Antibody Fv variants against a bacterial UPF0033 domain-containing protein

The antibody Fv covered a surface of loops and helices on a bacterial UPF0033 domain-containing protein. A hydrophobic patch lay beside a pair of aspartates, with several basic residues nearby. All structures and outcomes described here came from computational prediction, and none was measured in a laboratory.

Target sequence: MASVKSDQVLDCKGDVCPMPILKTKRAMDSLTSGQVLEMVSTDPGSANDLLSWCERTGNAIVGKEESGGVFTYYVKKK

Starting Fv: VH: QVQLQESGPGLVKPSETLSLTCTVSGFSLAKHGWHWVRQAPGKGLEWLGVITDGGWDHYNTPFTSRLTISVDTSKNQFSLKLSSVTAADTAVYYCARLYRRYFDHWGQGTLVTVSS VL: EIVLTQSPDFQSVTPKEKVTITCRASQSVKNYLHWYQQKPDQSPKLLIKHASTLASGIPSRFSGSGSGTDFTLTINSLEAEDAATYYCQQGISHPFTFGQGTKLEIK

Here is the predicted structure of the unmutated complex.
């Protein structure tokens, strides 16, 4: 099990595209540079959506996990 | 049920801005992405972009300098503005809702002709 | 950008025959490949979602298969009303893209 320390957890299980990314954007507003958001999704396309969003914004995916159809992403704020 | 209806001018002069509105009824704009797709006469479907109620947007690469999609939650509407149009922008424009990564509802489409 | 290439571009077919249309993706779209039917002057109509699941109200003569990069739409016994243009669409990543279309006509 990969372990990345997170400063905040965001639960997006059950949300449909692009709601996990919208909620990620909103949650990042409460973080400061270098902090890590742990976002949990059941939408398999969230990885591609999140990568695209991070490339556009300068934020970085620093970890990913998958277990039983649940995807966890660790996103570091620029 | 959910219904989408495009509205706006059917004729736009070259170099001007194409402006369309999609009115959504039977469903709130929240919790989904709201998309524009176009189809030039006799041609295929081209995805333009998406907006959410919360301001997340994404535009197809050729349109990033000319296209703005916006939302008006109080009217349950989302809109498209495409600047500096040419004859190549003549198309039927559709608004659509994405659900589970397929488009489950489409407007009827509106033809916009770019001509002098 | 994920490019979807359909084959054939155009086909003239006899009623009651089996028709196969393919869609090939430039990279994996998993099962997020959907098929639409479009008749002249109409909006696209969803036929198949997630590669193989029939949309509500779609006749069972339509079926879809495939995963990853190679997908097939099949019409097992073509009917006259099936004359239309068919599009595949990937939903795995933005920008969402469509195949160039396959036009079916009745001989």
């Amino acid at each position: 099990m990969a372990s990345v320390k997170s400063d905040q957890v965001l639960d997006c299980k059950g949300d449909v595209c692009p709601m996990p990314i919208l909620k990620t954007k909103r949650a990042m507003d409460s973080l400061t540079s270098g902090q890590v958001l742990e976002m949990v999704s059941t939408d398999p396309g969230s990885a591609n959506d999140l990568l695209s969003w991070c490339e556009r914004t300068g934020n970085a995916i620093v970890g990913k996990e998958e277990s039983g159809g649940v995807f966890t992403y660790y996103v570091k704020k620029k | 049920q959910v219904q989408l209806q495009e509205s706006g001018p059917g004729l736009v002069k070259p170099s001007e801005t194409l402006s369309l509105t999609c009115t959504v009824s039977g469903f709130s704009l929240a919790k989904h992405g709201w998309h524009w797709v176009r189809q030039a006469p006799g041609k295929g479907l081209e995805w333009l972009g998406v907006i959410t109620d919360g301001g997340w947007d994404h535009y197809n690469t050729p349109f990033t300098s000319r296209l703005t999609i916006s939302v008006d939650t109080s009217k349950n509407q989302f809109s498209l503005k495409l600047s500096s149009v040419t004859a190549a922008d003549t198309a039927v424009y559709y608004c659509a809702r994405l659900y589970r990564r397929y488009f489950d509802h489409w407007g009827q489409g509106t033809l916009v002709t770019v001509s002098s | 950008e994920i490019v979807l290439t359909q084959s054939p571009d155009f086909q003239s077919v006899t009623p009651k025959e089996k028709v196969t249309i393919t869609c090939r993706a430039s990279q994996s779209v998993k099962n997020y490949l959907h098929w639409y039917q479009q008749k002249p002057d109409q909006s696209p109509k969803l036929l198949i979602k997630h590669a193989s699941t029939l949309a509500s109200g779609i006749p069972s003569r339509f079926s879809g298969s495939g995963s990853g990069t190679d997908f097939t739409l099949t019409i097992n016994s073509l009917e006259a009303e099936d004359a239309a243009t068919y599009y595949c669409q990937q939903g795995i990543s933005h920008p969402f893209t469509f195949g160039q279309g396959t036009k079916l006509e009745i001989k």

Numbering is sequential along each chain and follows no antibody scheme. Each design was built on, and compared with, the best design up to that point, called the template.

The first design changed T to A at heavy-chain position 52 in CDR-H2, where the threonine rested on target P18. The mutation was predicted to strengthen binding and was carried forward. Alanine kept the P18 contact, although heavy-chain H58 lost its hydrogen bond to target R56. A small nonpolar group probably suited the proline ring better than a branched, hydroxyl-bearing one.

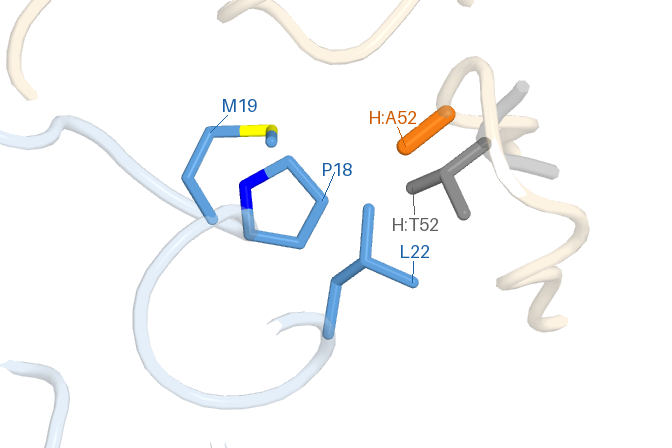
Heavy-chain T (gray) to A (orange) at position 52, with target P18, M19 and L22 in blue. The close-ups each come from a single predicted structure, whose polar contacts are dashed; the text goes by what most predictions agree on, which may be fewer bonds.

In CDR-L3, H to F at light-chain position 94 replaced a histidine hydrogen-bonded to target D49. This variant looked like a better binder in the prediction and became the template. Phenylalanine packed against target C17 and D49, and the bond between heavy-chain H58 and target R56 returned. Added nonpolar contact at C17 may have outweighed the lost bond to D49.

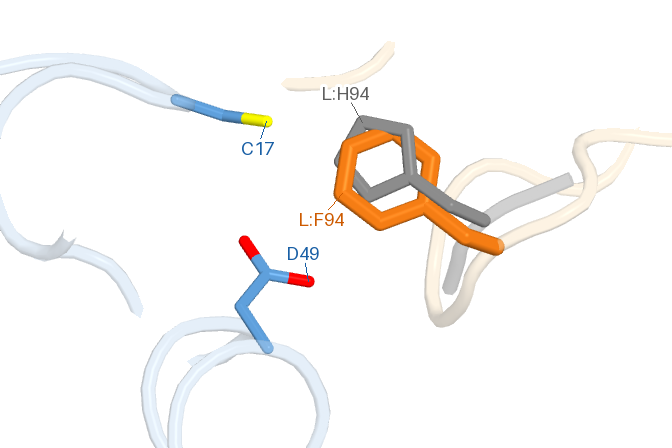
Light-chain H to F at position 94, with target C17 and D49.

The next design changed Y to F at heavy-chain position 99, a CDR-H3 residue lying against target V16. Its predicted performance was on a par with the template, which was retained. Phenylalanine still met V16, suggesting that the hydroxyl contributed little.

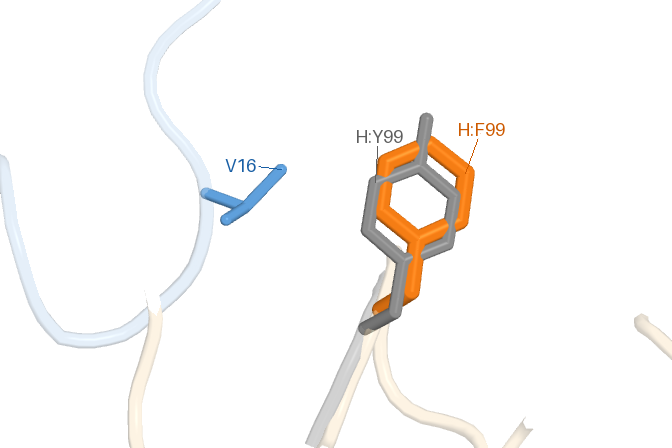
Heavy-chain Y to F at position 99, with target V16.

The G to A mutation at heavy-chain position 54 added a methyl group where CDR-H2 grazed target L22 and R26. It left predicted binding as it was and was not kept. Alanine made no consistent target contact, and heavy-chain H58 lost its bond to target R56 at no evident cost.

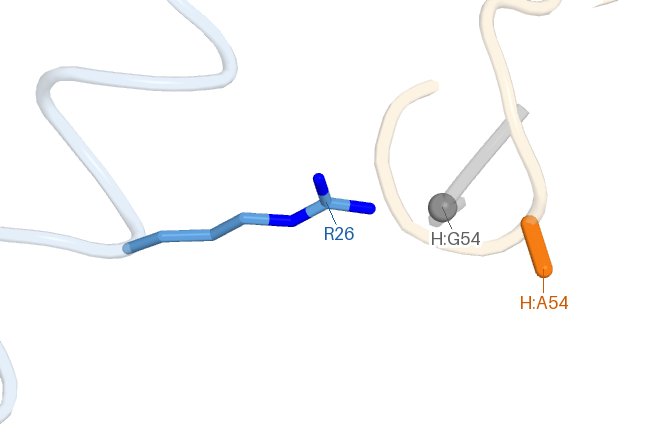
Heavy-chain G to A at position 54, with target R26.

In CDR-H3, R to K at heavy-chain position 100 altered a residue that only brushed target V16. As modelled, the variant looked neither better nor worse, so the template stood. Lysine kept the marginal contact, while heavy-chain H32 stopped packing on V16. The two flexible, positive side chains appeared interchangeable here.

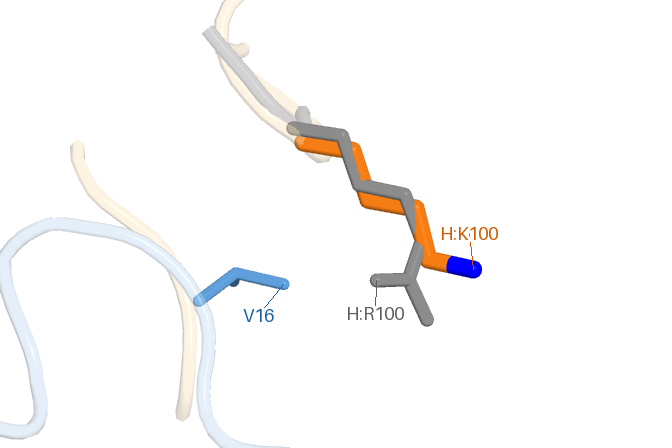
Heavy-chain R to K at position 100, with target V16.

Another design changed G to N at heavy-chain position 33 in CDR-H1, where the glycine lightly touched target C17 and P18. It was predicted to perform far worse than the template. No reliable bound arrangement emerged, possibly because there was no room for a side chain.

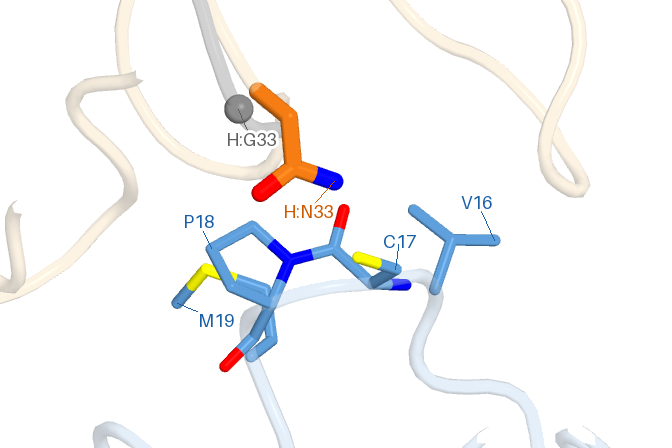
Heavy-chain G to N at position 33, laid onto the template pose, with target V16, C17, P18 and M19.

G to I at heavy-chain position 33 replaced the same glycine, beside target C17 and P18, with a hydrophobic residue. This greatly weakened predicted binding, and the Fv again could not be placed with confidence. Since polar and nonpolar replacements both fared badly, glycine's small size or backbone freedom was the likely requirement.

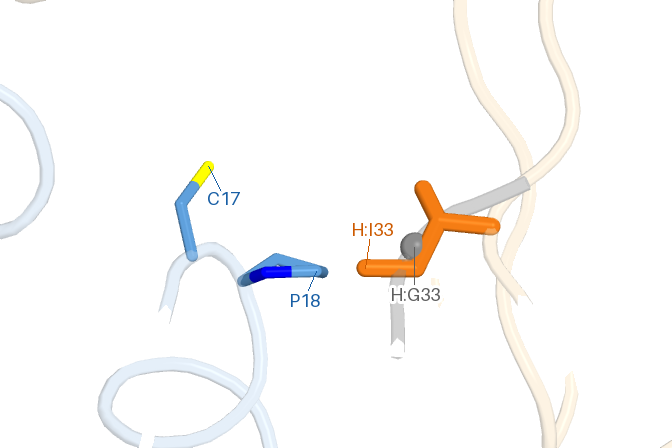
Heavy-chain G to I at position 33, with target C17 and P18.

The next mutation was R to W at heavy-chain position 101 in CDR-H3. The arginine formed salt bridges with target D43 and D49, packed against C17 and G45, and hydrogen-bonded to the G45 backbone. The variant looked like a far worse binder in the prediction. The Fv adopted a different pose, with tryptophan against target C17, P18, I21, L22 and D49 and hydrogen-bonded to D49. These contacts apparently could not replace the charge pairing.

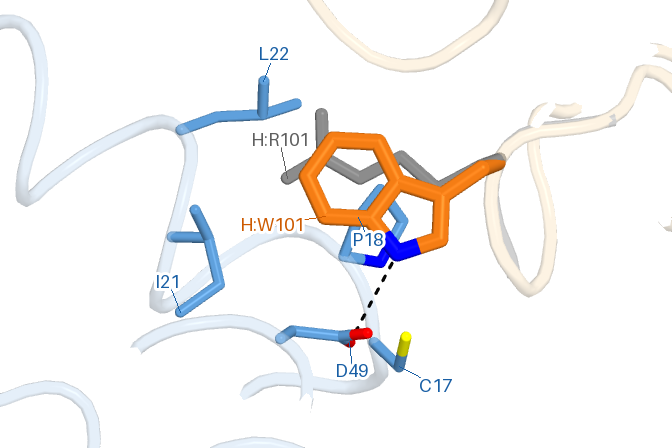
Heavy-chain R to W at position 101, with the template laid onto the new pose beside target C17, P18, I21, L22 and D49.

R to S at heavy-chain position 101 put a short polar residue in place of the arginine bridging target D43 and D49. Its predicted performance fell far below the template's, and its position on the target was uncertain. Serine presumably lacked both the reach and the charge to engage the aspartates.

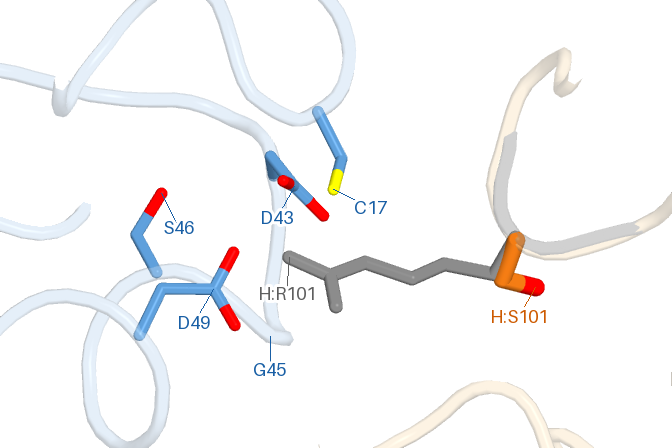
Heavy-chain R to S at position 101, laid onto the template pose, with target C17, D43, G45, S46 and D49.

R to F at heavy-chain position 100 introduced a ring where arginine had skimmed target V16. The mutation weakened predicted binding. Phenylalanine packed against V16, while heavy-chain H58 lost its bond to target R56. That loss had been harmless elsewhere, so the contacts did not explain the result, although the tolerance of lysine suggested a preference for charge or flexibility.

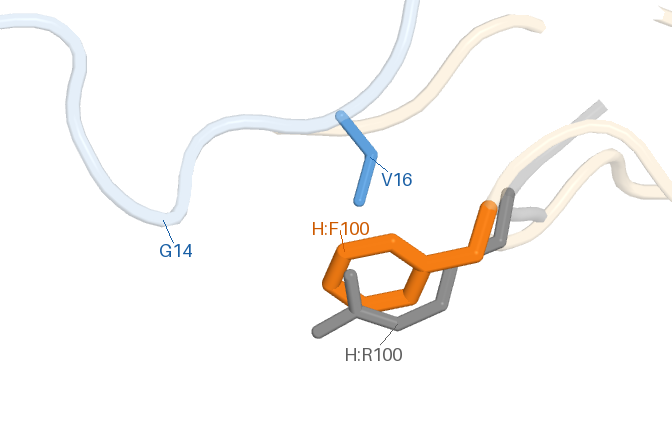
Heavy-chain R to F at position 100, with target G14 and V16.

L to V at heavy-chain position 98 shortened a CDR-H3 side chain that sat against target C17. The modelled variant looked like a far worse binder than the template. Valine held no stable contact with the target, probably because it was too short to reach C17.

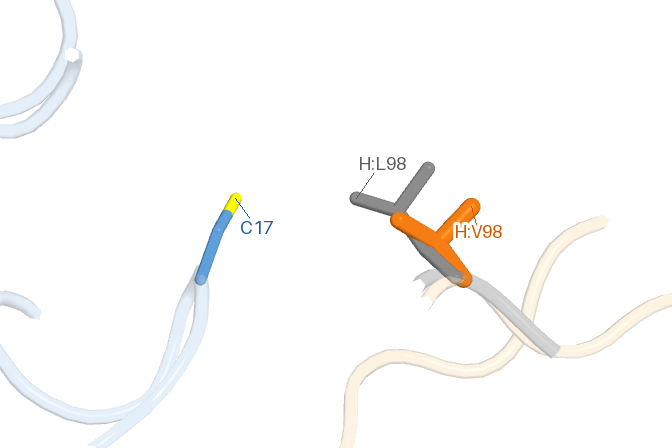
Heavy-chain L to V at position 98, with target C17.

In CDR-H2, D to V at heavy-chain position 53 removed a negative charge that had only glancing contact with target L22 and R26. The design was predicted to perform on a par with the template and was not adopted. Valine remained equally peripheral, suggesting that the aspartate had gained little from the nearby arginine.

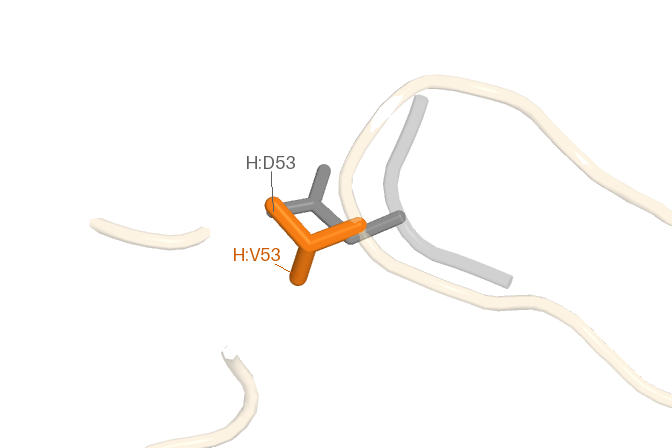
Heavy-chain D to V at position 53, with no target residue close enough to be drawn.

S to L at light-chain position 93 enlarged a CDR-L3 residue resting on target N48. Predicted binding was essentially unchanged, and the template was retained. Leucine still met N48. Heavy-chain K31 and W56 gained contacts with target M19 and D49, respectively, and heavy-chain G54 gained a backbone hydrogen bond to target K25. Meanwhile, heavy-chain H32, W56 and H58 lost their respective contacts with target V16, L22 and R56. The gains and losses may have cancelled.

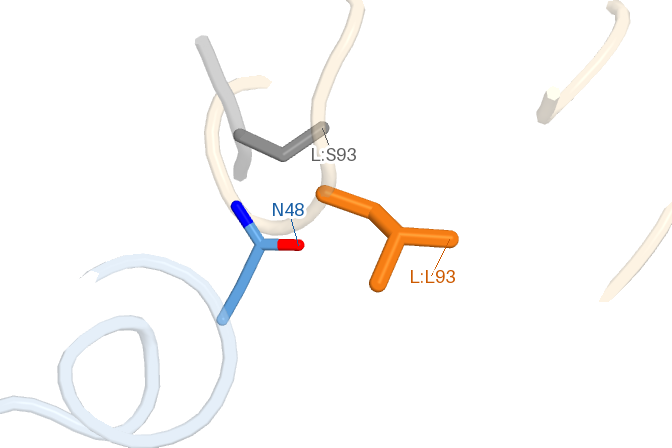
Light-chain S to L at position 93, with target N48.

In CDR-H1, K to F at heavy-chain position 31 replaced a lysine that just reached target V16 and M19. The variant looked like a much poorer binder in the prediction. With no dependable pose, contacts could not explain why, though a rigid ring may have fitted this edge less readily than a flexible, charged chain.

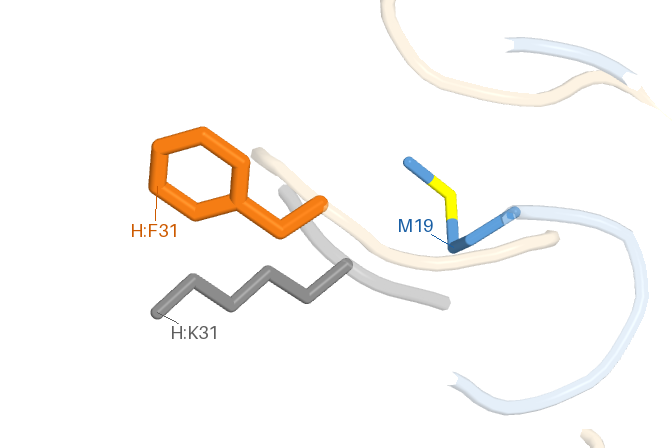
Heavy-chain K to F at position 31, laid onto the template pose, with target M19.

R to Y at heavy-chain position 101 exchanged the arginine paired with target D43 and D49 for a phenol ring. This form was predicted to perform far worse than the template and yielded no trustworthy pose. Tyrosine, like tryptophan and serine, can donate a hydrogen bond but lacks positive charge, which pointed again to the salt bridges.

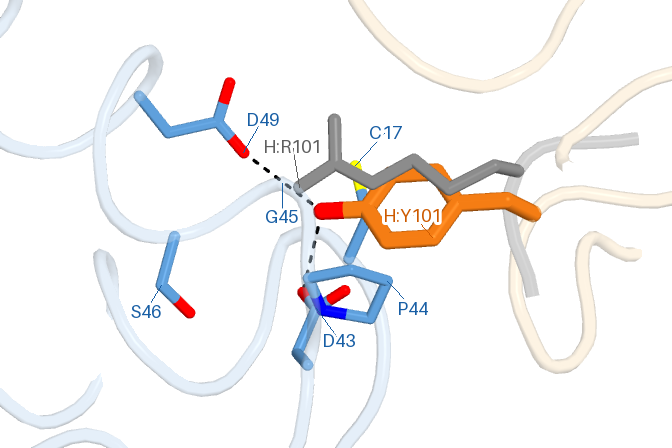
Heavy-chain R to Y at position 101, with target C17, D43, P44, G45, S46 and D49.

In CDR-L1, Y to L at light-chain position 32 replaced a tyrosine lying against target P44. The mutation greatly strengthened predicted binding and entered the template. Leucine also packed against P44, and heavy-chain H58 lost its bond to target R56. The contacts did not account for so large a gain, but a smaller aliphatic side chain may have fitted the proline more snugly.

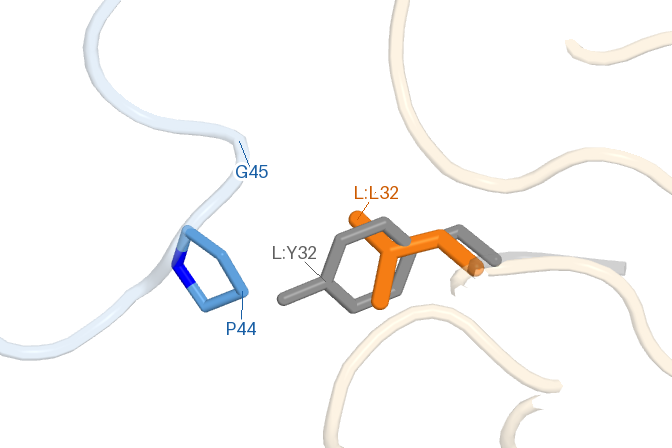
Light-chain Y to L at position 32, with target P44 and G45.

H to M at heavy-chain position 32 altered a CDR-H1 residue in contact with target V16. As modelled, the variant looked like neither a better nor a worse binder than the template and was not kept. Methionine also packed against V16, suggesting that this contact did not require a ring.

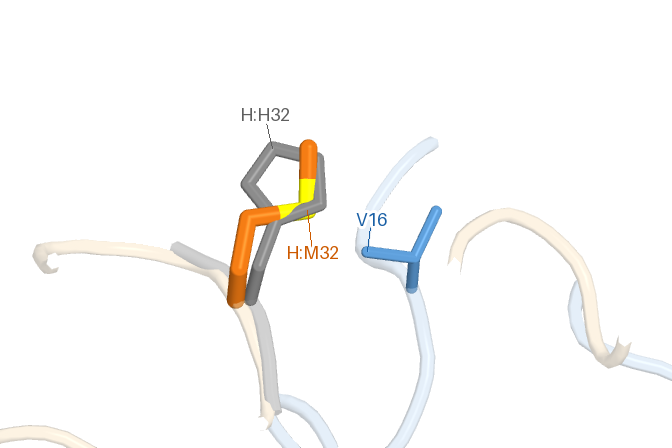
Heavy-chain H to M at position 32, with target V16.

The best design overall combined T to A at heavy-chain position 52, H to F at light-chain position 94 and Y to L at light-chain position 32. It was predicted to bind far better than the starting Fv, and its interface was modelled with confidence.

Final Fv: VH: QVQLQESGPGLVKPSETLSLTCTVSGFSLAKHGWHWVRQAPGKGLEWLGVIADGGWDHYNTPFTSRLTISVDTSKNQFSLKLSSVTAADTAVYYCARLYRRYFDHWGQGTLVTVSS VL: EIVLTQSPDFQSVTPKEKVTITCRASQSVKNLLHWYQQKPDQSPKLLIKHASTLASGIPSRFSGSGSGTDFTLTINSLEAEDAATYYCQQGISFPFTFGQGTKLEIK

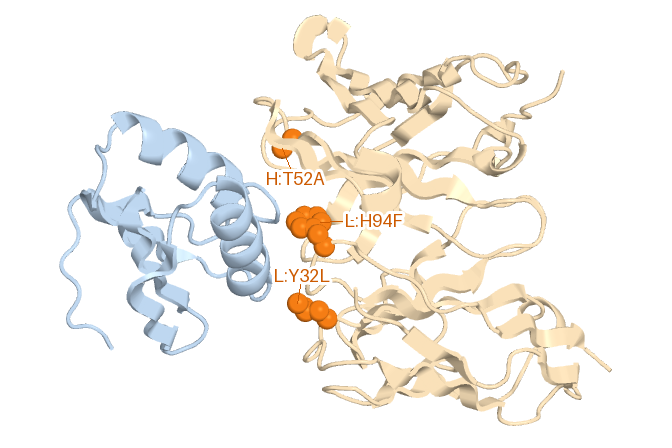
The final complex, with the target in pale blue, the Fv in pale orange and the side chains that differ from the start as orange spheres.

Taken together, the predictions favored a charged anchor surrounded by well-fitted nonpolar contacts. Heavy-chain R101 paired with target D43 and D49, heavy-chain L98 reached target C17, and heavy-chain position 33 was best left as glycine. Target P18 favored the small heavy-chain A52, target P44 the aliphatic light-chain L32, and target C17 the aromatic light-chain F94. Heavy-chain W56 covered target P18, I21 and L22, although it was never varied.

Heavy-chain positions 32, 53, 54 and 99 and light-chain position 93 tolerated the replacements tried, and the hydrogen bond to target R56 appeared dispensable. Within the heavy chain, the predictions argued against a neutral residue at 101, a shorter side chain at 98, added bulk at 33, and phenylalanine in place of the basic residues at 31 and 100.